Designing a minibinder against a gamma-butyrobetaine hydroxylase-like domain

The target is a gamma-butyrobetaine hydroxylase-like N-terminal domain-containing protein from Burkholderiaceae, and the sequence used may be just one domain of it.

Target sequence: MTTPDRIELDHRAGTLSLVWADKAPQRISYATLRRECPCAQCRRLRIDGAKVPVVEGVFITHAEPMGYGVQLVFSDQHARGIFPWRYFDELALVDGPTRLLM

The binder is a helical minibinder of 93 residues.

Starting sequence: DEIIEEIREIIREFLEAIESGNPKELYRRNIERLKRLFGKAFEENTVSEKDFEGLFDRMAQASDAEEALDDFGNFFFELDPEGEAWFDALLAN

Predicted starting complex, target first:
């Protein structure tokens, strides 16, 4: 399992960026990350056709990396989501490829 | 195979405990079963030791089935290529 070289939070853009040694960088909005939180509660909501509650202006307050992924803590106090590194490939397809300018 | 089916059984038991309002039911026993099953997955080279880094610490900190599913459920998809579809079908019921 590959871990990223760098995780960047851009609170102005409301995005998280992942920089990898050997694949294209990814940039994903905080709202998408919150909506697609992989915890069992949020998965159940999506499967049932319900909407995951995403507060306007949600942002990540803390990111805690670990060997297989990263825990993301959101401004609405939702902290249950541990995002496996490979899950971000699925999220990049939802938001499209991220390009780091410059 | 038998490791994947036993993990599925434990996940099903966690969900039943949560839905019945008793998320601590059999939790400690089931966590120890999971730790053994992941250890067997190492021996069979289904996953690497690096993939487990941090997972056991998280499982040891979880206090009930709901917390445990949040911590390891998505990691199960690394063990079982059909696990995500199976888990999503289980949740749909």
């Amino acid at each position: 399992m590959t871990t990223p070289d760098r995780i960047e939070l851009d609170h102005r853009a409301g995005t998280l960026s992942l920089v990898w040694a050997d694949k294209a960088p990814q940039r994903i909005s905080y709202a998408t990350l919150r909506r697609e939180c992989p915890c069992a509660q949020c998965r159940r909501l999506r499967i049932d056709g319900a909407k995951v509650p995403v507060v306007e202006g949600v942002f990540i307050t803390h990111a805690e990396p670990m060997g297989y992924g990263v825990q993301l803590v959101f401004s609405d106090q939702h902290a249950r989501g541990i995002f496996p590194w490979r899950y971000f490939d699925e999220l990049a397809l939802v938001d499209g490829p991220t390009r780091l300018l410059m | 195979d038998e490791i994947i089916e036993e993990i599925r059984e434990i996940i099903r038991e966690f969900l039943e405990a949560i839905e019945s309002g008793n998320p601590k039911e059999l939790y400690r026993r089931n966590i120890e079963r999971l730790k053994r099953l992941f250890g067997k997955a190492f021996e069979e080279n289904t996953v690497s030791e690096k993939d487990f880094e941090g997972l056991f610490d998280r499982m040891a900190q979880a206090s009930d089935a709901e917390e445990a599913l949040d911590d390891f459920g998505n990691f199960f998809f690394e063990l079982d290529p059909e696990g995500e579809a199976w888990f999503d079908a289980l949740l749909a019921n």

The site on the target takes in the N-terminus, the stretch from P38 to I47, a strand running from E64 towards Y68, and the segment from R80 to E90. Every structure described here is a model, and every gain or loss is a computational estimate, with nothing measured. Mutations are always in the binder, and each round is built on, and compared with, the best design so far.

Round 1 introduces D71H/N74A in helix 5, and the result is a far better predicted binder. The starting design has no reliable placement on the target, so there are no old contacts to compare. Now H71 lies against target M66, Y68 and I82 and hydrogen-bonds to that tyrosine, while A74 nestles against target Y68, I82 and P84. This largely nonpolar patch probably suits a ring and a methyl group better than aspartate and asparagine, though the two contributions cannot be separated. Both mutations are kept.

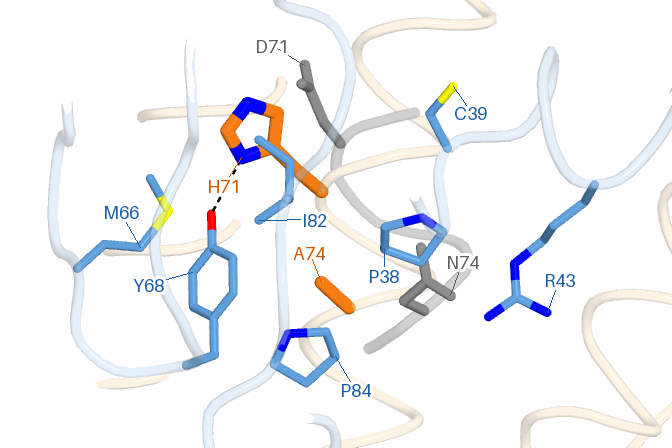
D71H/N74A near target M66, Y68, I82 and P84, with old side chains in gray, new ones in orange and target residues in blue. In every panel, a dashed line is a polar contact in that particular model; only those that persist from model to model count as bonds in the text.

Round 2, L55D/E67G, gives a poorer predicted binder. L55 in helix 4 rests on target Y68. The aspartate still does, adding a hydrogen bond to the backbone of target G67, but it puts a charge beside an aromatic ring. Binder E67 only grazes target R80, and glycine there loses the touch and may weaken helix 5. Either could be responsible, and neither is kept.

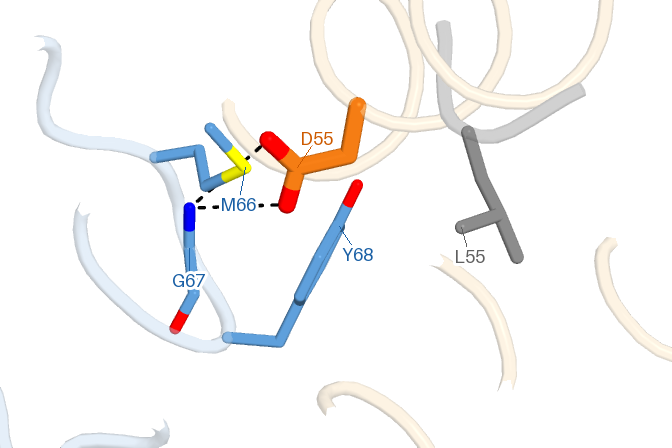
L55D beside target M66, G67 and Y68, with the old binder laid onto the new pose.

With E78Q/E84K, round 3 yields a better predicted binder. Q78 in helix 5 preserves the glutamate's hydrogen bonds to the backbone of target W85 and R86, without bringing a charge into that close contact. In helix 6, binder E84 pairs with target R43 but sits near the like charge of target E90. Lysine forms a salt bridge with E90 instead, and its backbone hydrogen-bonds to R43. Shedding either negative charge could explain the gain, and the pair is carried forward.

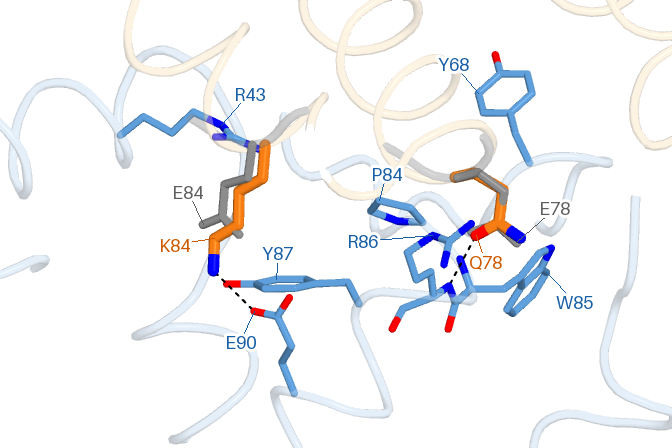
E78Q/E84K among target R43, W85, R86 and E90.

Round 4 tries F75Y/F77Q in helix 5 and produces a poorer predicted binder. F75 touches target M1 and Y68, whereas tyrosine keeps only Y68. F77 spreads across target P84, R86 and Y87, and glutamine holds on to just P84 while hydrogen-bonding to target R43. The new bond seems not to repay the lost packing, so both phenylalanines stay.

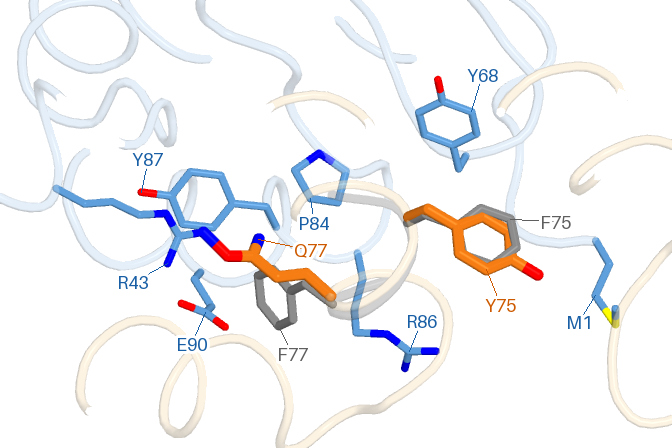
F75Y/F77Q with target M1, R43, Y68, P84, R86 and Y87.

The G54I/D88N variant of round 5 is a poorer predicted binder. G54 in helix 4 has no stable contact, and isoleucine merely brushes target Y68. In helix 6, asparagine reduces the salt bridge between D88 and target R43 to a hydrogen bond, and binder L91 comes away from target R44. The lost charge pair is a plausible cause, though it is not tested alone. Both mutations are dropped.

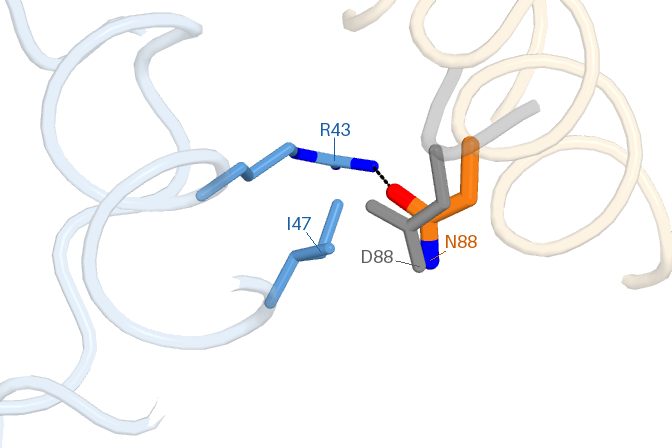
D88N beside target R43 and I47.

In round 6, T46I/A74Q makes a far poorer predicted binder and is discarded. Loop position 46 hardly reaches target M1 with either side chain. At 74, glutamine keeps the alanine's contacts with target I82 and P84, but leaves Y68 for target P38, hydrogen-bonding to its backbone. I suspect this is the costlier change, because a long polar side chain fits badly where a methyl group lets the helix sit close.

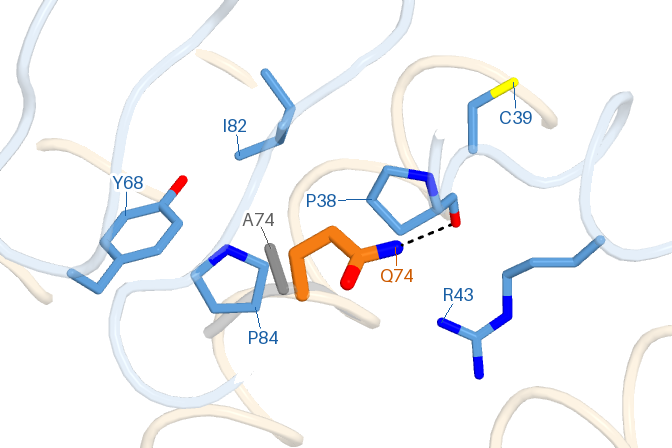
A74Q among target P38, Y68, I82 and P84.

Round 7 brings V47D/R58K, a poorer predicted binder. Loop position 47 stays at the fringe of target M1. R58 in helix 4 lies on target M66 and forms a salt bridge with target E64, and lysine retains only the packing. Arginine's reach and broad charged head may matter here, although the new aspartate could share the blame. Neither mutation is retained.

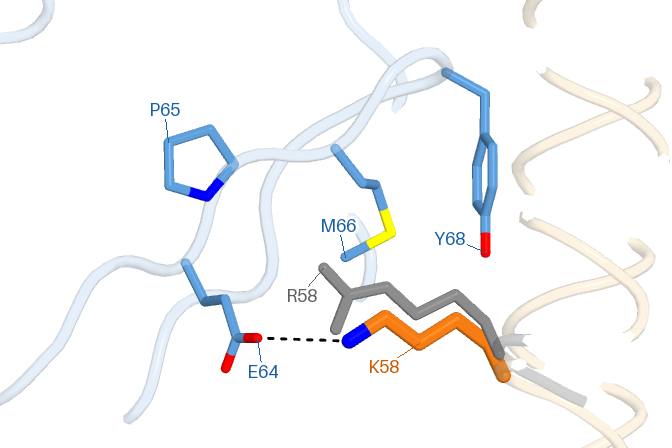
R58K next to target E64 and M66.

Round 8 makes the single mutation K84S, and this is a better predicted binder. The lysine's salt bridge to target E90 and backbone hydrogen bond to target R43 both disappear, and serine makes no lasting contact. Nearby, however, binder F77 now packs against E90, though it loses a backbone hydrogen bond to target R86, and binder Q78 settles against R86. The small side chain may leave its neighbours room to fit more closely. S84 joins the best design so far.

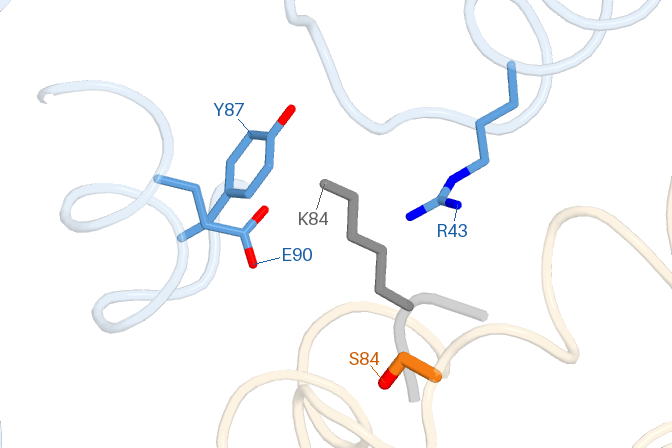
K84S near target R43, Y87 and E90.

Round 9 returns to F75Y/F77Q, now alongside S84, and gives a far poorer predicted binder. Tyrosine again loses target M1, as do binder D51 and L79. F77 by now covers target P84, R86, Y87 and E90, and glutamine packs only against P84, despite hydrogen bonds to target R43 and R86. With more packing to lose, the pair may cost more than before, and it is set aside.

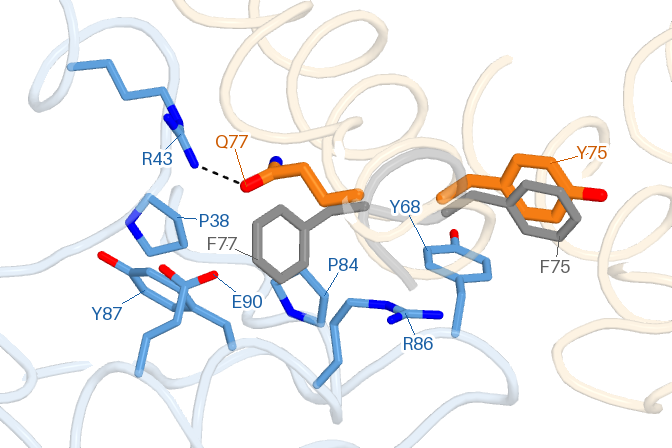
F75Y/F77Q with target R43, Y68, P84, R86, Y87 and E90.

E19R/E43K, in round 10, is a poorer predicted binder and is not kept. These positions in helices 1 and 3 make no persistent target contact before or after. The interface shifts nonetheless: binder F75 leaves target M1, and binder F77 moves from target R86 and Y87 to R43. Local contacts do not explain why these charge reversals have that effect.

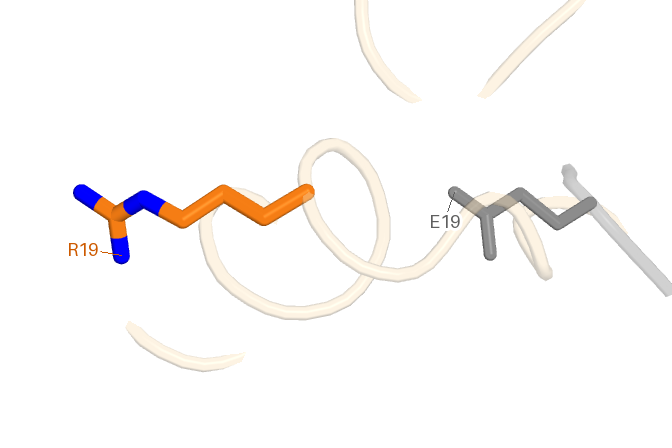
E19R, with the old binder laid onto the new pose and no target residue close enough to draw.

Round 11 combines D51N/F77Q, and the outcome is a poorer predicted binder. D51 in helix 4 packs against target M1, which asparagine scarcely touches. Q77 once more trades most of the ring's packing for hydrogen bonds to target R43 and R86. Binder S84 also bonds to R43, but the added polar contacts apparently do not compensate, and both mutations are left behind.

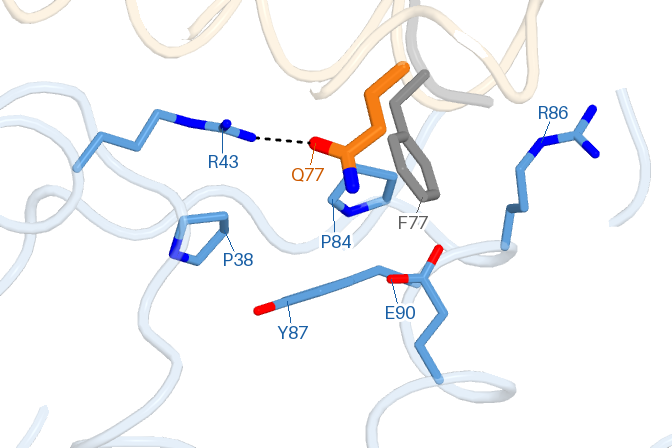
F77Q among target R43, P84, R86, Y87 and E90.

Pairing G54I/F75Y in round 12 leads to a far poorer predicted binder. Isoleucine gains a contact with target Y68 that glycine lacks, while Y75 again lets go of target M1. Binder L79 loses M1 too, and in helix 6 binder F87 and L91 part from target A40 and R44, respectively. Extra bulk around the target's tyrosine may displace the binder as a whole. The pair is dropped.

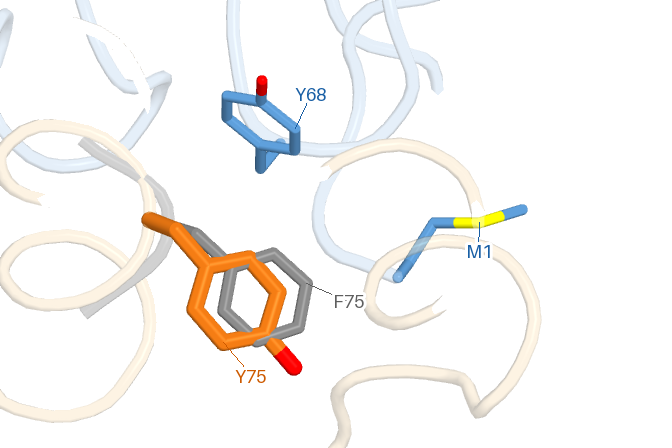
F75Y beside target M1 and Y68.

Round 13 changes one residue, Q78R, and the design is a far poorer predicted binder. Q78 packs against target Y68, W85 and R86 and hydrogen-bonds to the backbone of the latter two. Arginine gives up all of this and touches only target M1. It is probably too long for the niche, and unlike glutamine or glutamate it has no side-chain oxygen to accept a backbone hydrogen bond. Glutamine stays.

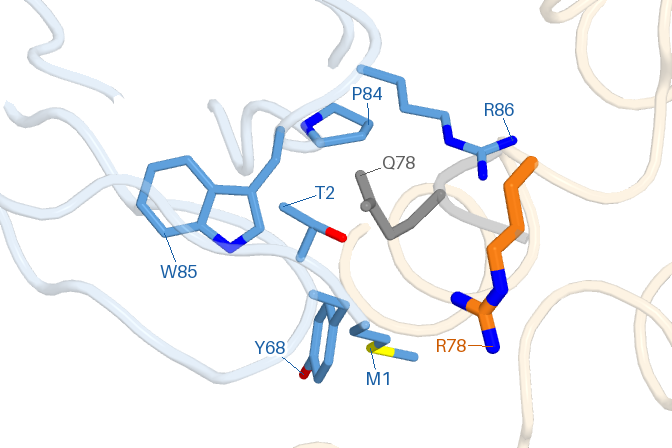
Q78R with target M1, Y68, W85 and R86.

Round 14, with F77Q/D88N, comes out as a poorer predicted binder. Glutamine again surrenders the packing on target R86, Y87 and E90. N88 keeps the aspartate's contact with target I47 but loses its salt bridge to target R43. Both new amides hydrogen-bond to R43, which seems a weak substitute for a ring and a charge pair, and neither is adopted.

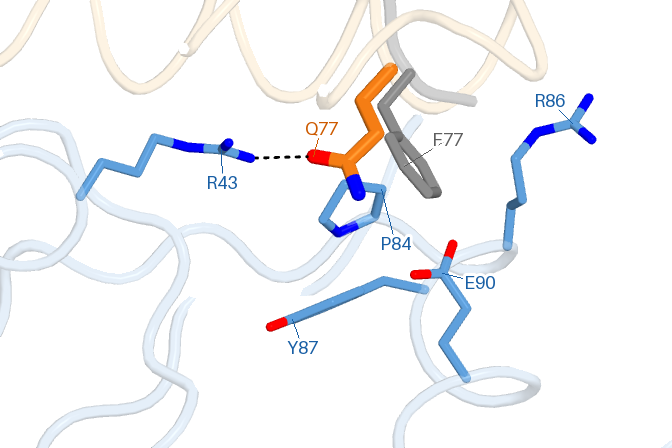
F77Q near target R43, P84, R86, Y87 and E90.

For round 15 the mutations are G54I/D80V, giving a poorer predicted binder. Neither original residue has a steady contact. I54 finds none this time, and V80, in the loop after helix 5, only skims target R86. Binder Q78 and P81 stop packing against that arginine, so the loop may be disturbed, though the isoleucine cannot be cleared. Both are discarded.

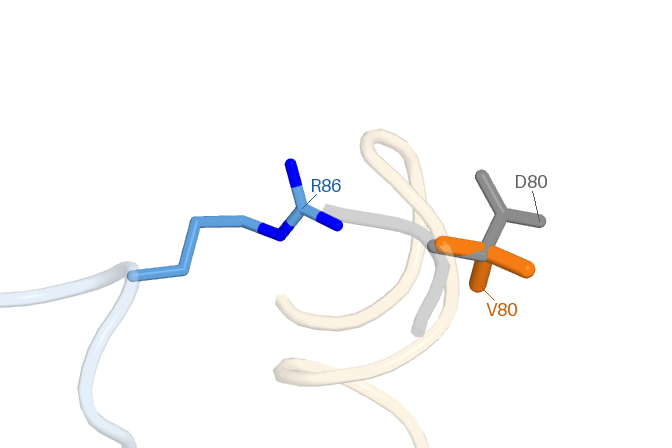
D80V beside target R86.

Round 16 tests D51N alone, and it is a poorer predicted binder. The contact with target M1 fades to a light touch, with no other change evident. The aspartate's charge may favor the target's positive N-terminus, although no salt bridge is seen. This also means that F77Q need not account for the loss in round 11. D51 remains.

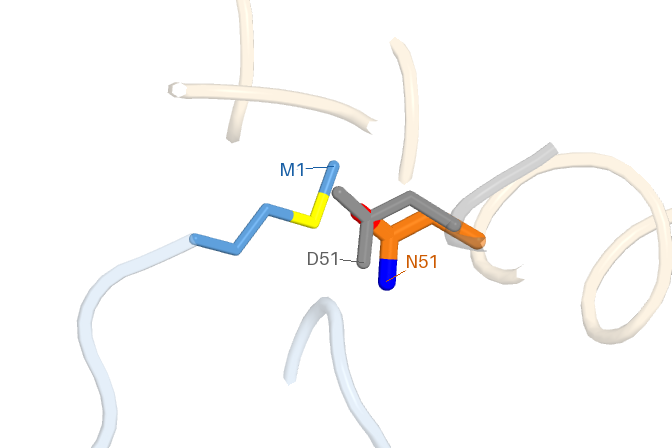
D51N next to target M1.

P81E in round 17 gives a poorer predicted binder. The loop proline rests against target R86, and glutamate hardly touches it, despite the opposite charges. Binder Q78 also loses its packing on R86, and binder F77 its packing on target E90. Proline probably supplies both a contact surface and a rigid turn, and it is left in place.

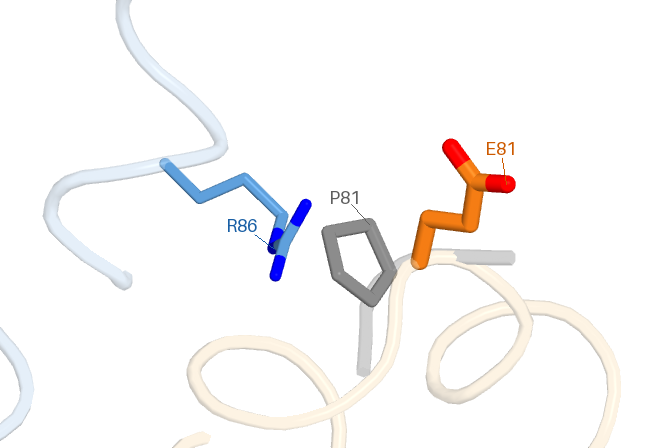
P81E beside target R86.

The best design overall is the one from round 8. It carries D71H/N74A/E78Q/E84S and is a far better predicted binder than the start, with a confidently modelled interface.

Final sequence: DEIIEEIREIIREFLEAIESGNPKELYRRNIERLKRLFGKAFEENTVSEKDFEGLFDRMAQASDAEEALDHFGAFFFQLDPEGSAWFDALLAN

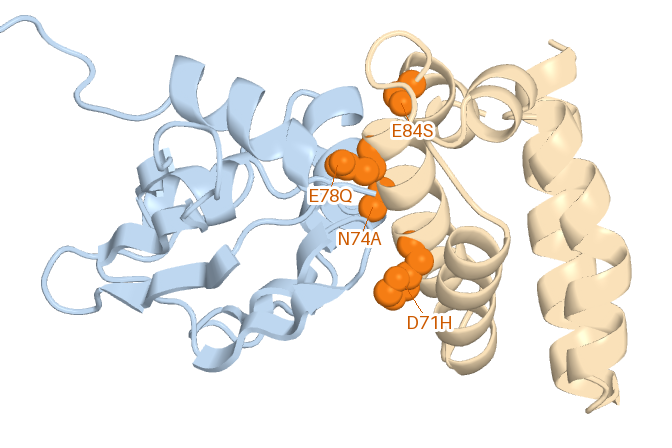
The final complex, with the target in pale blue, the binder in pale orange and the side chains that differ from the start as orange spheres.

For this target, the predictions favor a binder whose helix 5 lies close against the patch formed by target M66, Y68, I82 and P84, with histidine at binder position 71 and a small nonpolar residue at 74. They favor glutamine at 78 to meet the backbone of target W85 and R86, where arginine does especially badly. Phenylalanine appears to suit 75 and 77, since every design with tyrosine at 75 or glutamine at 77 is a poorer predicted binder, although neither mutation is tried alone.

Around that core, the models prefer aspartate at binder position 51 by target M1, proline at 81 against target R86, and serine over lysine at 84. With less direct evidence, they support keeping binder L55 on target Y68 and the salt bridges from binder R58 and D88 to target E64 and R43, respectively. They argue against added bulk at binder positions 54 and 74, and against giving up close packing for an extra hydrogen bond.